# Editing a nanobody against PqqD

The target is coenzyme PQQ synthesis protein D (PqqD) from Clostridium collagenovorans.

Target sequence: MIQDVIWETKGLIKKIEVINMEIKLNKNIVYRYESKLFGGKTFIFNINDQKILLSDILAFDILRLIENEARSVEEIICTMNEKYKRDISDKIRVFISKMCSNQILIQN

Starting nanobody, numbered sequentially like the target: QVQLQESGGGLVQSGGSLRLSCAASRNISRLYGTGWYRQAPGNQRELVASITSSDYTEYVDSVKGRFTISRDIAENTVYLQMNSLNPEDTAVYYCKGKSVIRGKKYEYWGKGTQVTVSS

Here is the predicted structure of the unmutated complex.
């Protein structure tokens, strides 16, 4: 599987930059996992723009991992792949891209 | 480069307890996984317990309920609390750490500490 899927238009230099990029939780983001609602959902509230996003348990795990310390995308992937016992790298990259686009996650 | 140093092994009677420590030379919060492995004579090295940077833990079935892995980030140390030890737990115990830096995965091993459980 090619490692440049998240940044399809970026080429090798941008792929290297993405691998080393550290991600942190933006200020004024509140999130909560509700296990009993719709089979489990993560609610993500961005106070800055007053938007709510819904996601799954993976979102909760990633947000919790980085809430107190910025981490590289590769560190997040390796940590989650170990927990889930399979390669979910592409799902994680898509999630991070979406969260960055919505100002939930930002570059450190 | 991360250097790992185990301590806390020794001889203990069956039913007793030991606490193993794995001191790391660098910040353990940047190790996406750490764990304890053991190797008895004539056997392959096996995973005993692991803990991720997100504090997700796993244990081999034979130690569940008896062993607890934990981390102290301030002390750069990973622990294995071993309770209700039995002779089958006798082995050399190794600390392992894992990191990823600029797309490369690295594994670090300590030298091991002997645990001997007498009946």
């Amino acid at each position: 599987m090619i490692q440049d899927v998240i940044w399809e238009t970026k080429g090798l230099i941008k792929k290297i930059e993405v691998i080393n990029m550290e991600i942190k939780l933006n200020k004024n983001i509140v999130y909560r996992y509700e296990s009993k609602l719709f089979g489990g959902k993560t609610f993500i509230f961005n106070i800055n723009d007053q938007k709510i996003l819904l996601s799954d348990i993976l979102a909760f795990d990633i947000l919790r991992l980085i809430e107190n310390e910025a981490r590289s995308v590769e560190e997040i992937i390796c940590t989650m792949n170990e927990k889930y016992k399979r390669d979910i790298s592409d799902k994680i990259r898509v999630f991070i891209s979406k969260m960055c686009s919505n100002q939930i996650l930002i570059q450190n | 480069q991360v250097q790992l140093q185990e301590s806390g092994g020794g001889l203990v009677q069956s039913g007793g307890s030991l606490r193993l420590s794995c001191a790391a030379s660098r910040n353990i919060s940047r190790l996406y996984g750490t764990g304890w492995y053991r190797q008895a004579p004539g056997n392959q090295r096996e995973l005993v317990a692991s803990i991720t940077s997100s504090d997700y833990t796993e244990y081999v079935d034979s130690v569940k309920g008896r062993f607890t892995i934990s981390r102290d980030i301030a002390e750069n140390t990973v622990y294995l609390q071993m309770n209700s030890l039995n002779p089958e737990d006798t082995a050399v115990y190794y600390c392992k750490g894992k990191s990823v830096i600029r797309g490369k995965k690295y594994e670090y091993w300590g030298k091991g500490t002997q645990v001997t459980v007498s009946s």

Every structure and binding outcome here comes from computer prediction, not measurement.

## Binder Val100 and the CDR2 edge

Q: Would swapping the starting design, our first reference, for the V100R candidate improve predicted binding?

A: No, it is a large setback. In CDR3, Val100 rests against target Glu74, Glu75 and Cys78. Arginine might seem suited to those acids, but no reliable pose emerges, perhaps because it is too long.

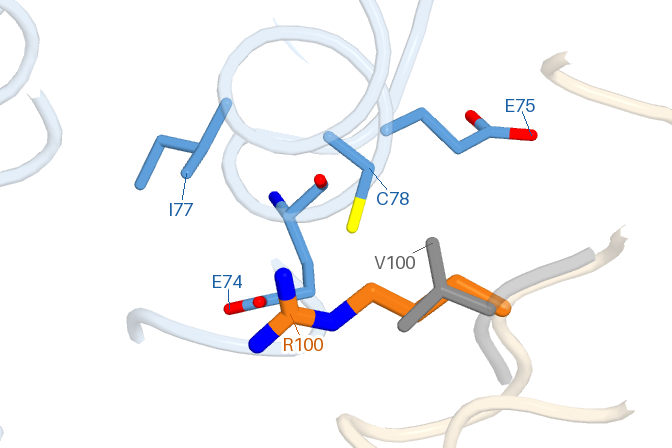
V100R overlaid on the reference pose near target Glu74, Glu75 and Cys78, with the old side chain gray, the new orange and target residues blue. These views use one predicted model apiece and draw its polar contacts as dashes; the text goes by what most predictions agree on, which may be fewer bonds.

Q: Would E58D be expected to mature affinity?

A: Yes, predicted affinity rises. Both acids at this CDR2 position form a salt bridge with target Lys85, so the contacts leave the gain unexplained. This candidate becomes the reference.

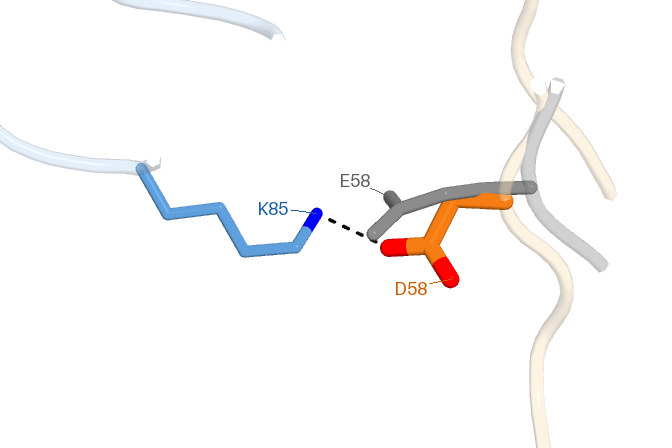
E58D beside target Lys85.

Q: Is V100F predicted to bind less or more avidly than the reference?

A: Far less avidly. Phenylalanine keeps valine's hydrophobic character, yet the complex cannot be modelled with confidence. Space against target Glu74, Glu75 and Cys78 is probably limited.

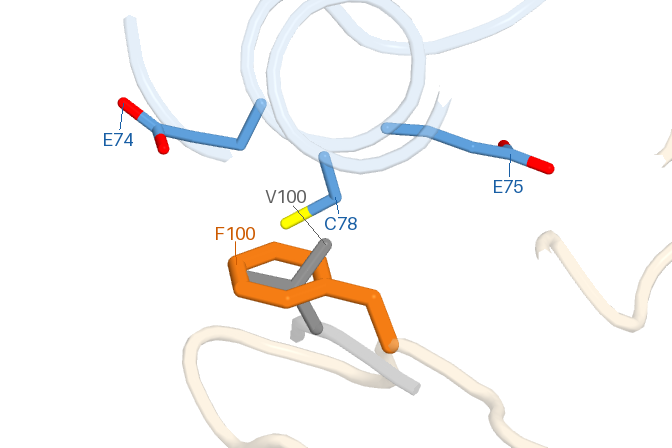
V100F beside target Glu74, Glu75 and Cys78.

Q: How would Y56D change the modelled interaction?

A: It would strengthen it. Tyr56 in CDR2 merely leans on target Lys83, while aspartate keeps that contact and adds a salt bridge, a plausible source of the gain. Binder Thr52 also settles against target Glu82. The reference now carries Y56D+E58D.

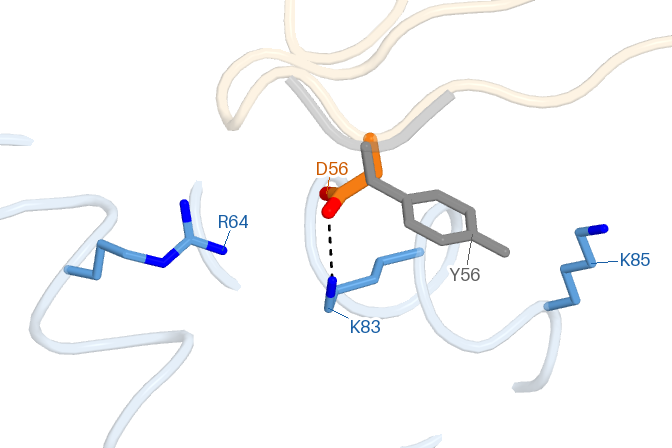
Y56D with target Arg64, Lys83 and Lys85.

## Around target Glu82

Q: Would adopting Y32K improve predicted binding?

A: No, it is a major setback. Tyr32 in CDR1 lies across target Cys78, Thr79 and Glu82, and with lysine there is no dependable pose. A flexible, charged chain apparently cannot replace the ring's broad surface.

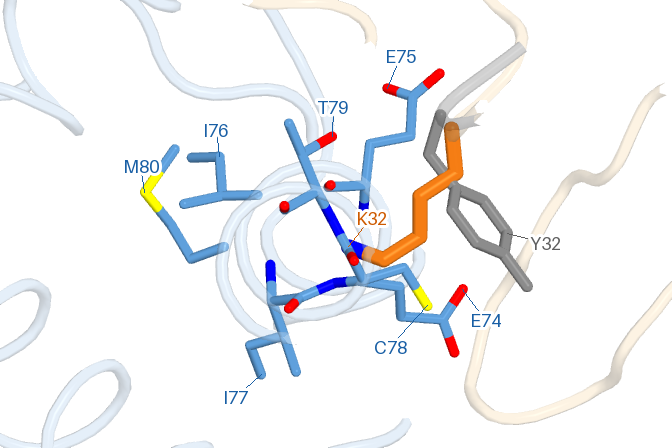
Y32K overlaid on the reference pose near target Cys78 and Thr79.

Q: Would T52R count as affinity-maturing in the model?

A: No, it erodes predicted affinity. Like threonine, arginine in this CDR2 position touches target Glu82, but it forms no salt bridge and also meets the similarly charged Lys83. Binder Arg30 loses a salt bridge to target Glu69, suggesting a wider disturbance.

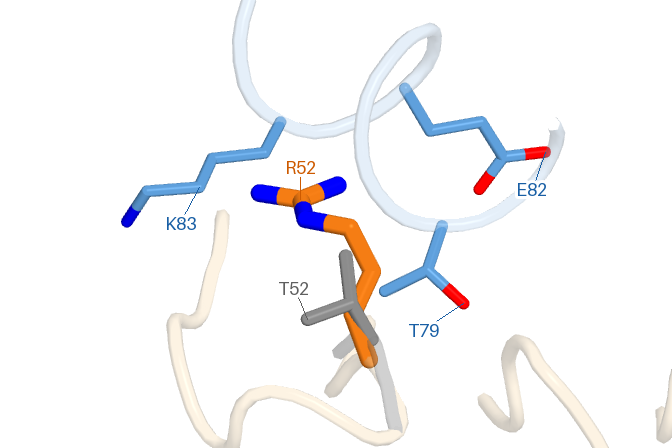
T52R with target Thr79, Glu82 and Lys83.

Q: Should we expect T52S+R102Y to bind less or more avidly?

A: Much less avidly, by prediction. Ser52 gives up target Glu82 and only grazes Thr79. In CDR3, Tyr102 keeps arginine's contact with target Asn20 but not its backbone hydrogen bond to Glu74. Binder Arg30 again loses target Glu69. Either edit, or both, could be responsible.

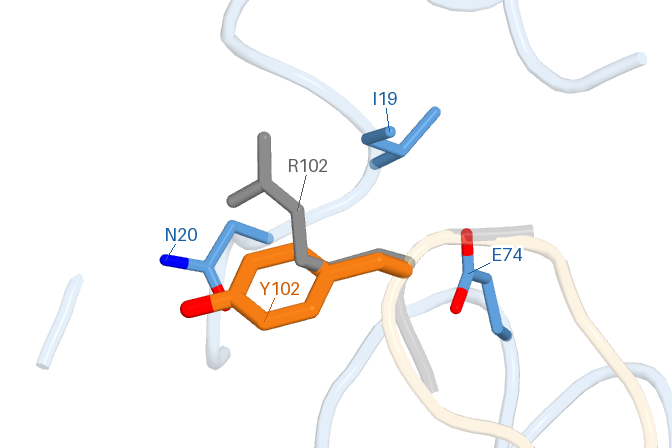
R102Y with target Ile19, Asn20 and Glu74.

## The CDR3 loop

Q: How would K104R change the predicted interaction?

A: It likely wouldn't change it. Lys104 only brushes target Glu74, and arginine finds no lasting partner, so little seems to be at stake. The reference stays.

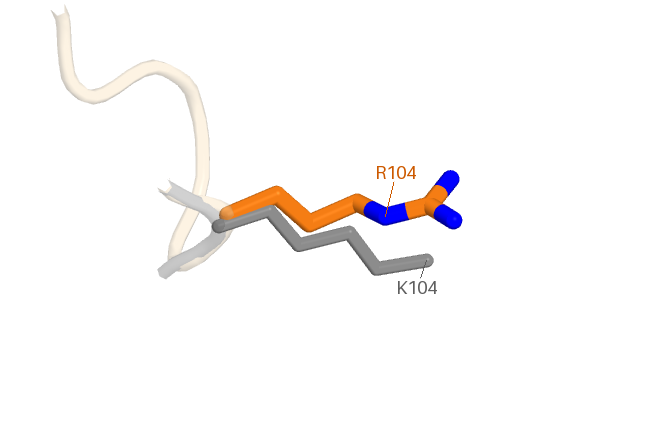
K104R, with no target residue near enough to draw.

Q: Would switching to V100P improve modelled binding?

A: No, it is a severe setback. Proline touches the same target Glu74, Glu75 and Cys78 as valine, so the contacts do not explain this. Its ring restricts the backbone and removes an amide hydrogen, which may strain the loop. Compactness alone seems insufficient.

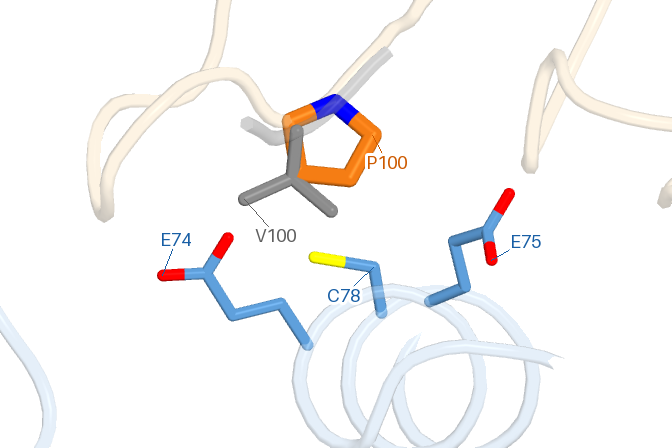
V100P against target Glu74, Glu75 and Cys78.

Q: Is G103S predicted to mature affinity?

A: No, affinity stays about flat. Gly103 makes a backbone hydrogen bond to target Glu74, whereas serine just skims Glu17 and Glu74. That bond may be dispensable on its own. The edit is not kept.

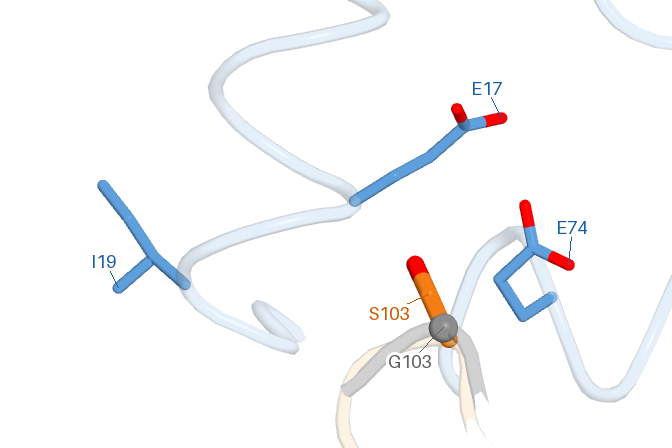
G103S near target Glu17, Ile19 and Glu74.

## Across the three loops

Q: Does the model have S29T+S53W binding less or more avidly?

A: About equally avidly. In CDR1, Thr29 keeps serine's backbone hydrogen bond to target Arg71 but drops the bond to Glu69. In CDR2, Trp53 trades a hydrogen bond to target Thr79 for packing against Asp61, Arg64, Leu65, Thr79 and Met80.

Other contacts shift too. Binder Ser54 bonds to target Lys83 and binder Lys105 pairs with target Glu74, while binder Arg30 loses its bridge to target Glu22 and binder Gly103 its bond to target Glu74. Gains and losses may cancel, and neither edit is kept.

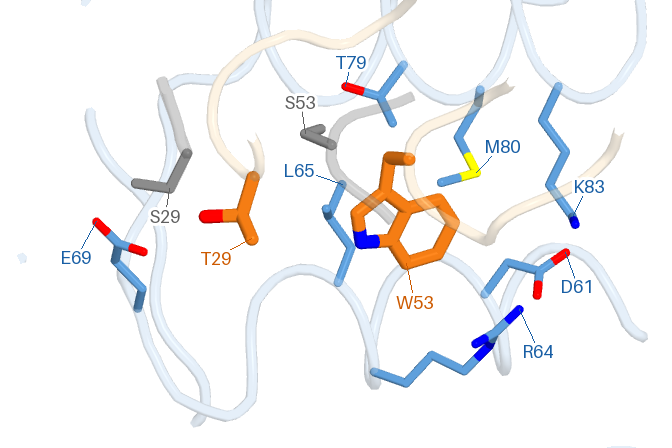
S29T+S53W with target Asp61, Arg64, Leu65, Glu69, Thr79 and Met80.

Q: How would R102K+G103D change the computed interaction?

A: It would weaken it. Lys102 lacks arginine's steady contact with target Asn20, and both CDR3 positions lose their backbone bonds to target Glu74. Asp103 instead sits against that glutamate, acid beside acid. The two effects cannot be separated here.

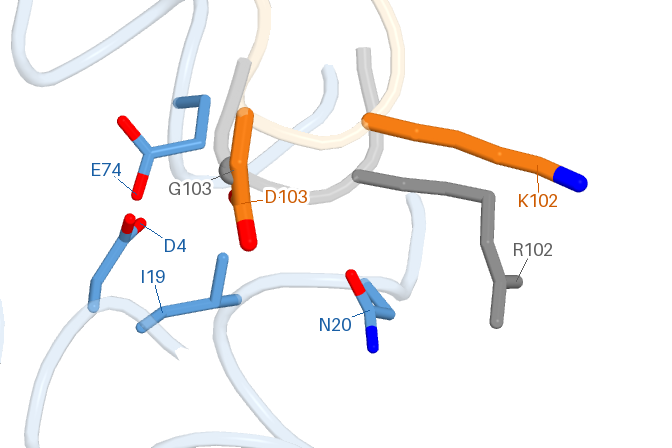
R102K+G103D near target Ile19, Asn20 and Glu74.

Q: Would taking D58E improve predicted binding?

A: No, it is a lateral change. Glutamate keeps the salt bridge to target Lys85, though not aspartate's packing against it. The earlier advantage of aspartate does not reappear with binder Asp56 present, so charge may matter more than length. Asp58 stays.

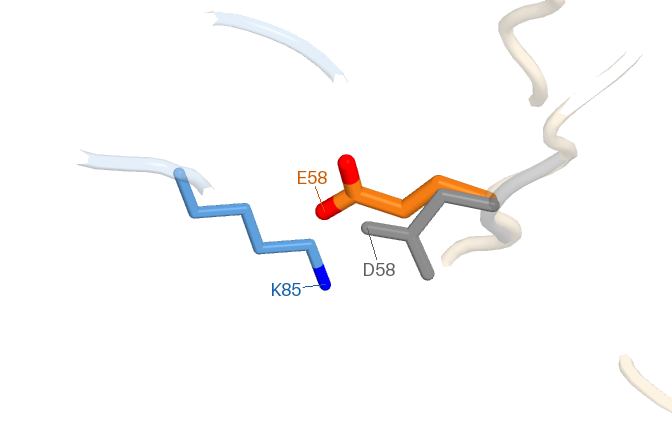
D58E beside target Lys85.

Q: Would K98L be expected to mature affinity?

A: No, it sharply erodes predicted affinity. Lys98 in CDR3 forms a salt bridge with target Glu82, which leucine cannot do, and no trustworthy pose results. That charge pair probably anchors the complex.

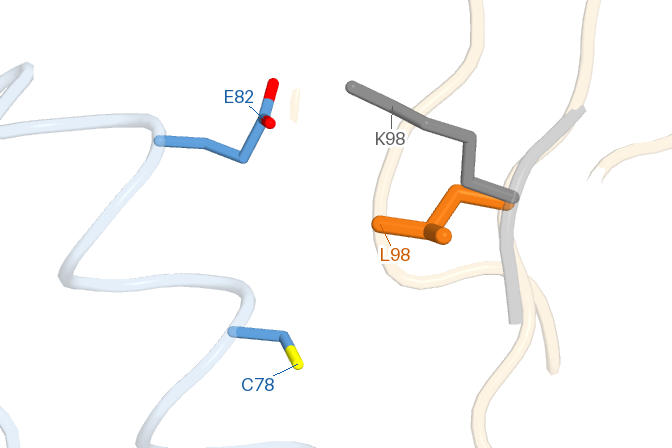
K98L overlaid on the reference pose near target Cys78 and Glu82.

Q: Is R30L predicted to bind less or more avidly?

A: Far less avidly. Arg30 in CDR1 bridges target Glu22, Glu69 and Glu75, while leucine hardly reaches Glu75. Binder Ser29 also loses its hydrogen bonds to target Glu69 and Arg71. Pairing with this acidic cluster evidently outweighs any repulsion between arginine and target Arg71.

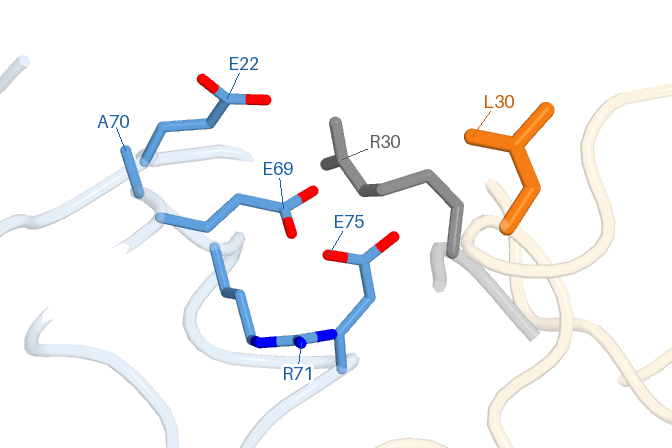
R30L with target Glu22, Glu69, Arg71 and Glu75.

## CDR2 and the CDR3 tip

Q: How would T52D+K104R change the modelled interaction?

A: It would weaken it greatly. Asp52 leaves target Glu82 for Thr79, binder Asp56 stops packing against target Lys83, and Arg104 has no stable partner. K104R alone is neutral, which points to T52D. Like the arginine tried earlier, aspartate may fit poorly between the target's opposite charges.

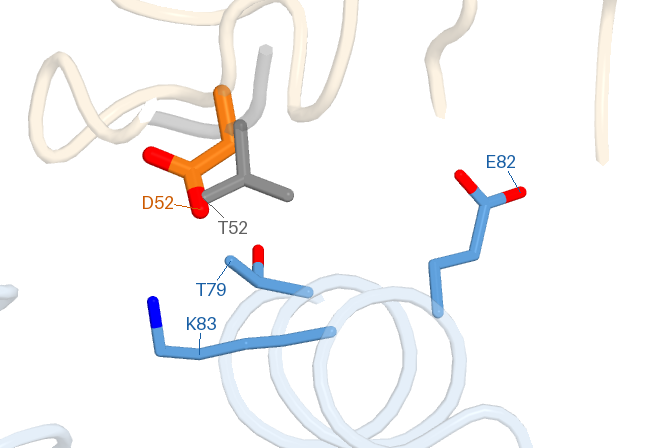
T52D with target Thr79, Glu82 and Lys83.

Q: Would moving to S53A+K104R improve predicted binding?

A: Yes, it is an improvement. Ala53 gives up serine's hydrogen bond to target Thr79 and lightly touches Leu65, Arg71 and Thr79, while Arg104 again makes no steady contact. Since K104R alone changes little, S53A is the likelier cause. These faint contacts explain little, though a methyl group may be easier to bury than a hydroxyl. Both edits enter the reference.

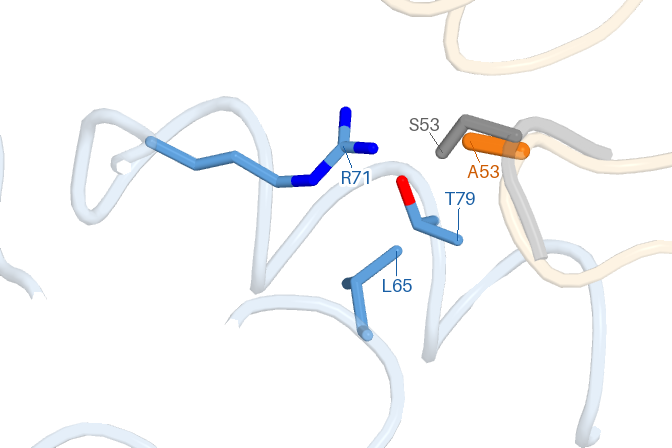
S53A with target Leu65, Arg71 and Thr79.

Q: On this reference, is G103S predicted to mature affinity?

A: No, affinity again stays about flat. This time serine keeps glycine's backbone bond to target Glu74 and adds another hydrogen bond to it. An extra bond need not bring a net gain, perhaps because water competes for it. Gly103 stays.

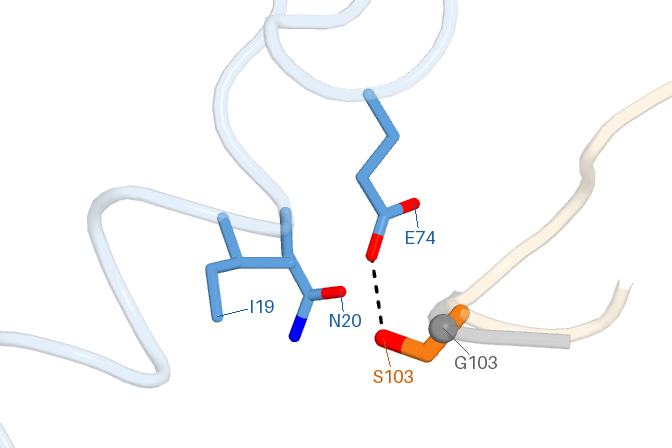
G103S near target Ile19, Asn20 and Glu74.

## What PqqD wants from a binder

The best design carries S53A+Y56D+E58D+K104R. It has a confidently modelled interface and is predicted to bind far better than the start.

Final sequence: QVQLQESGGGLVQSGGSLRLSCAASRNISRLYGTGWYRQAPGNQRELVASITASDDTDYVDSVKGRFTISRDIAENTVYLQMNSLNPEDTAVYYCKGKSVIRGRKYEYWGKGTQVTVSS

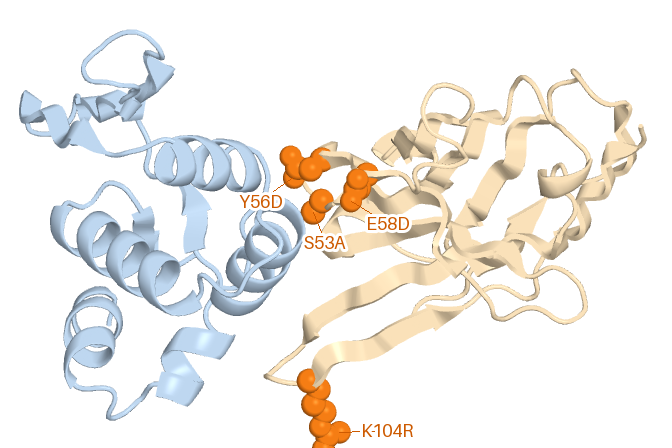
The whole final complex, with the target pale blue, the binder pale orange and side chains that differ from the start as orange spheres.

The predictions favor matched charges around a closely fitted core. Binder Arg30 serves target Glu22, Glu69 and Glu75, with binder Ser29 bonding alongside, and binder Lys98 serves target Glu82. Acids at binder positions 56 and 58 meet target Lys83 and Lys85. Between them, binder Tyr32 and Val100 cover the helix around target Cys78, and binder Thr52 rests on target Glu82.

Alanine appears favored at binder position 53, while position 103 tolerates serine and position 104 either lysine or arginine. Binder Arg102 seems worth keeping for target Asn20 and Glu74, though it is never edited alone.

The predictions argue against bulk or proline at binder position 100, charge at 52, lysine at 32 and leucine at 30 or 98. An added charge is favored where it forms a salt bridge without upsetting the packing, and a nearby opposite charge does not guarantee that.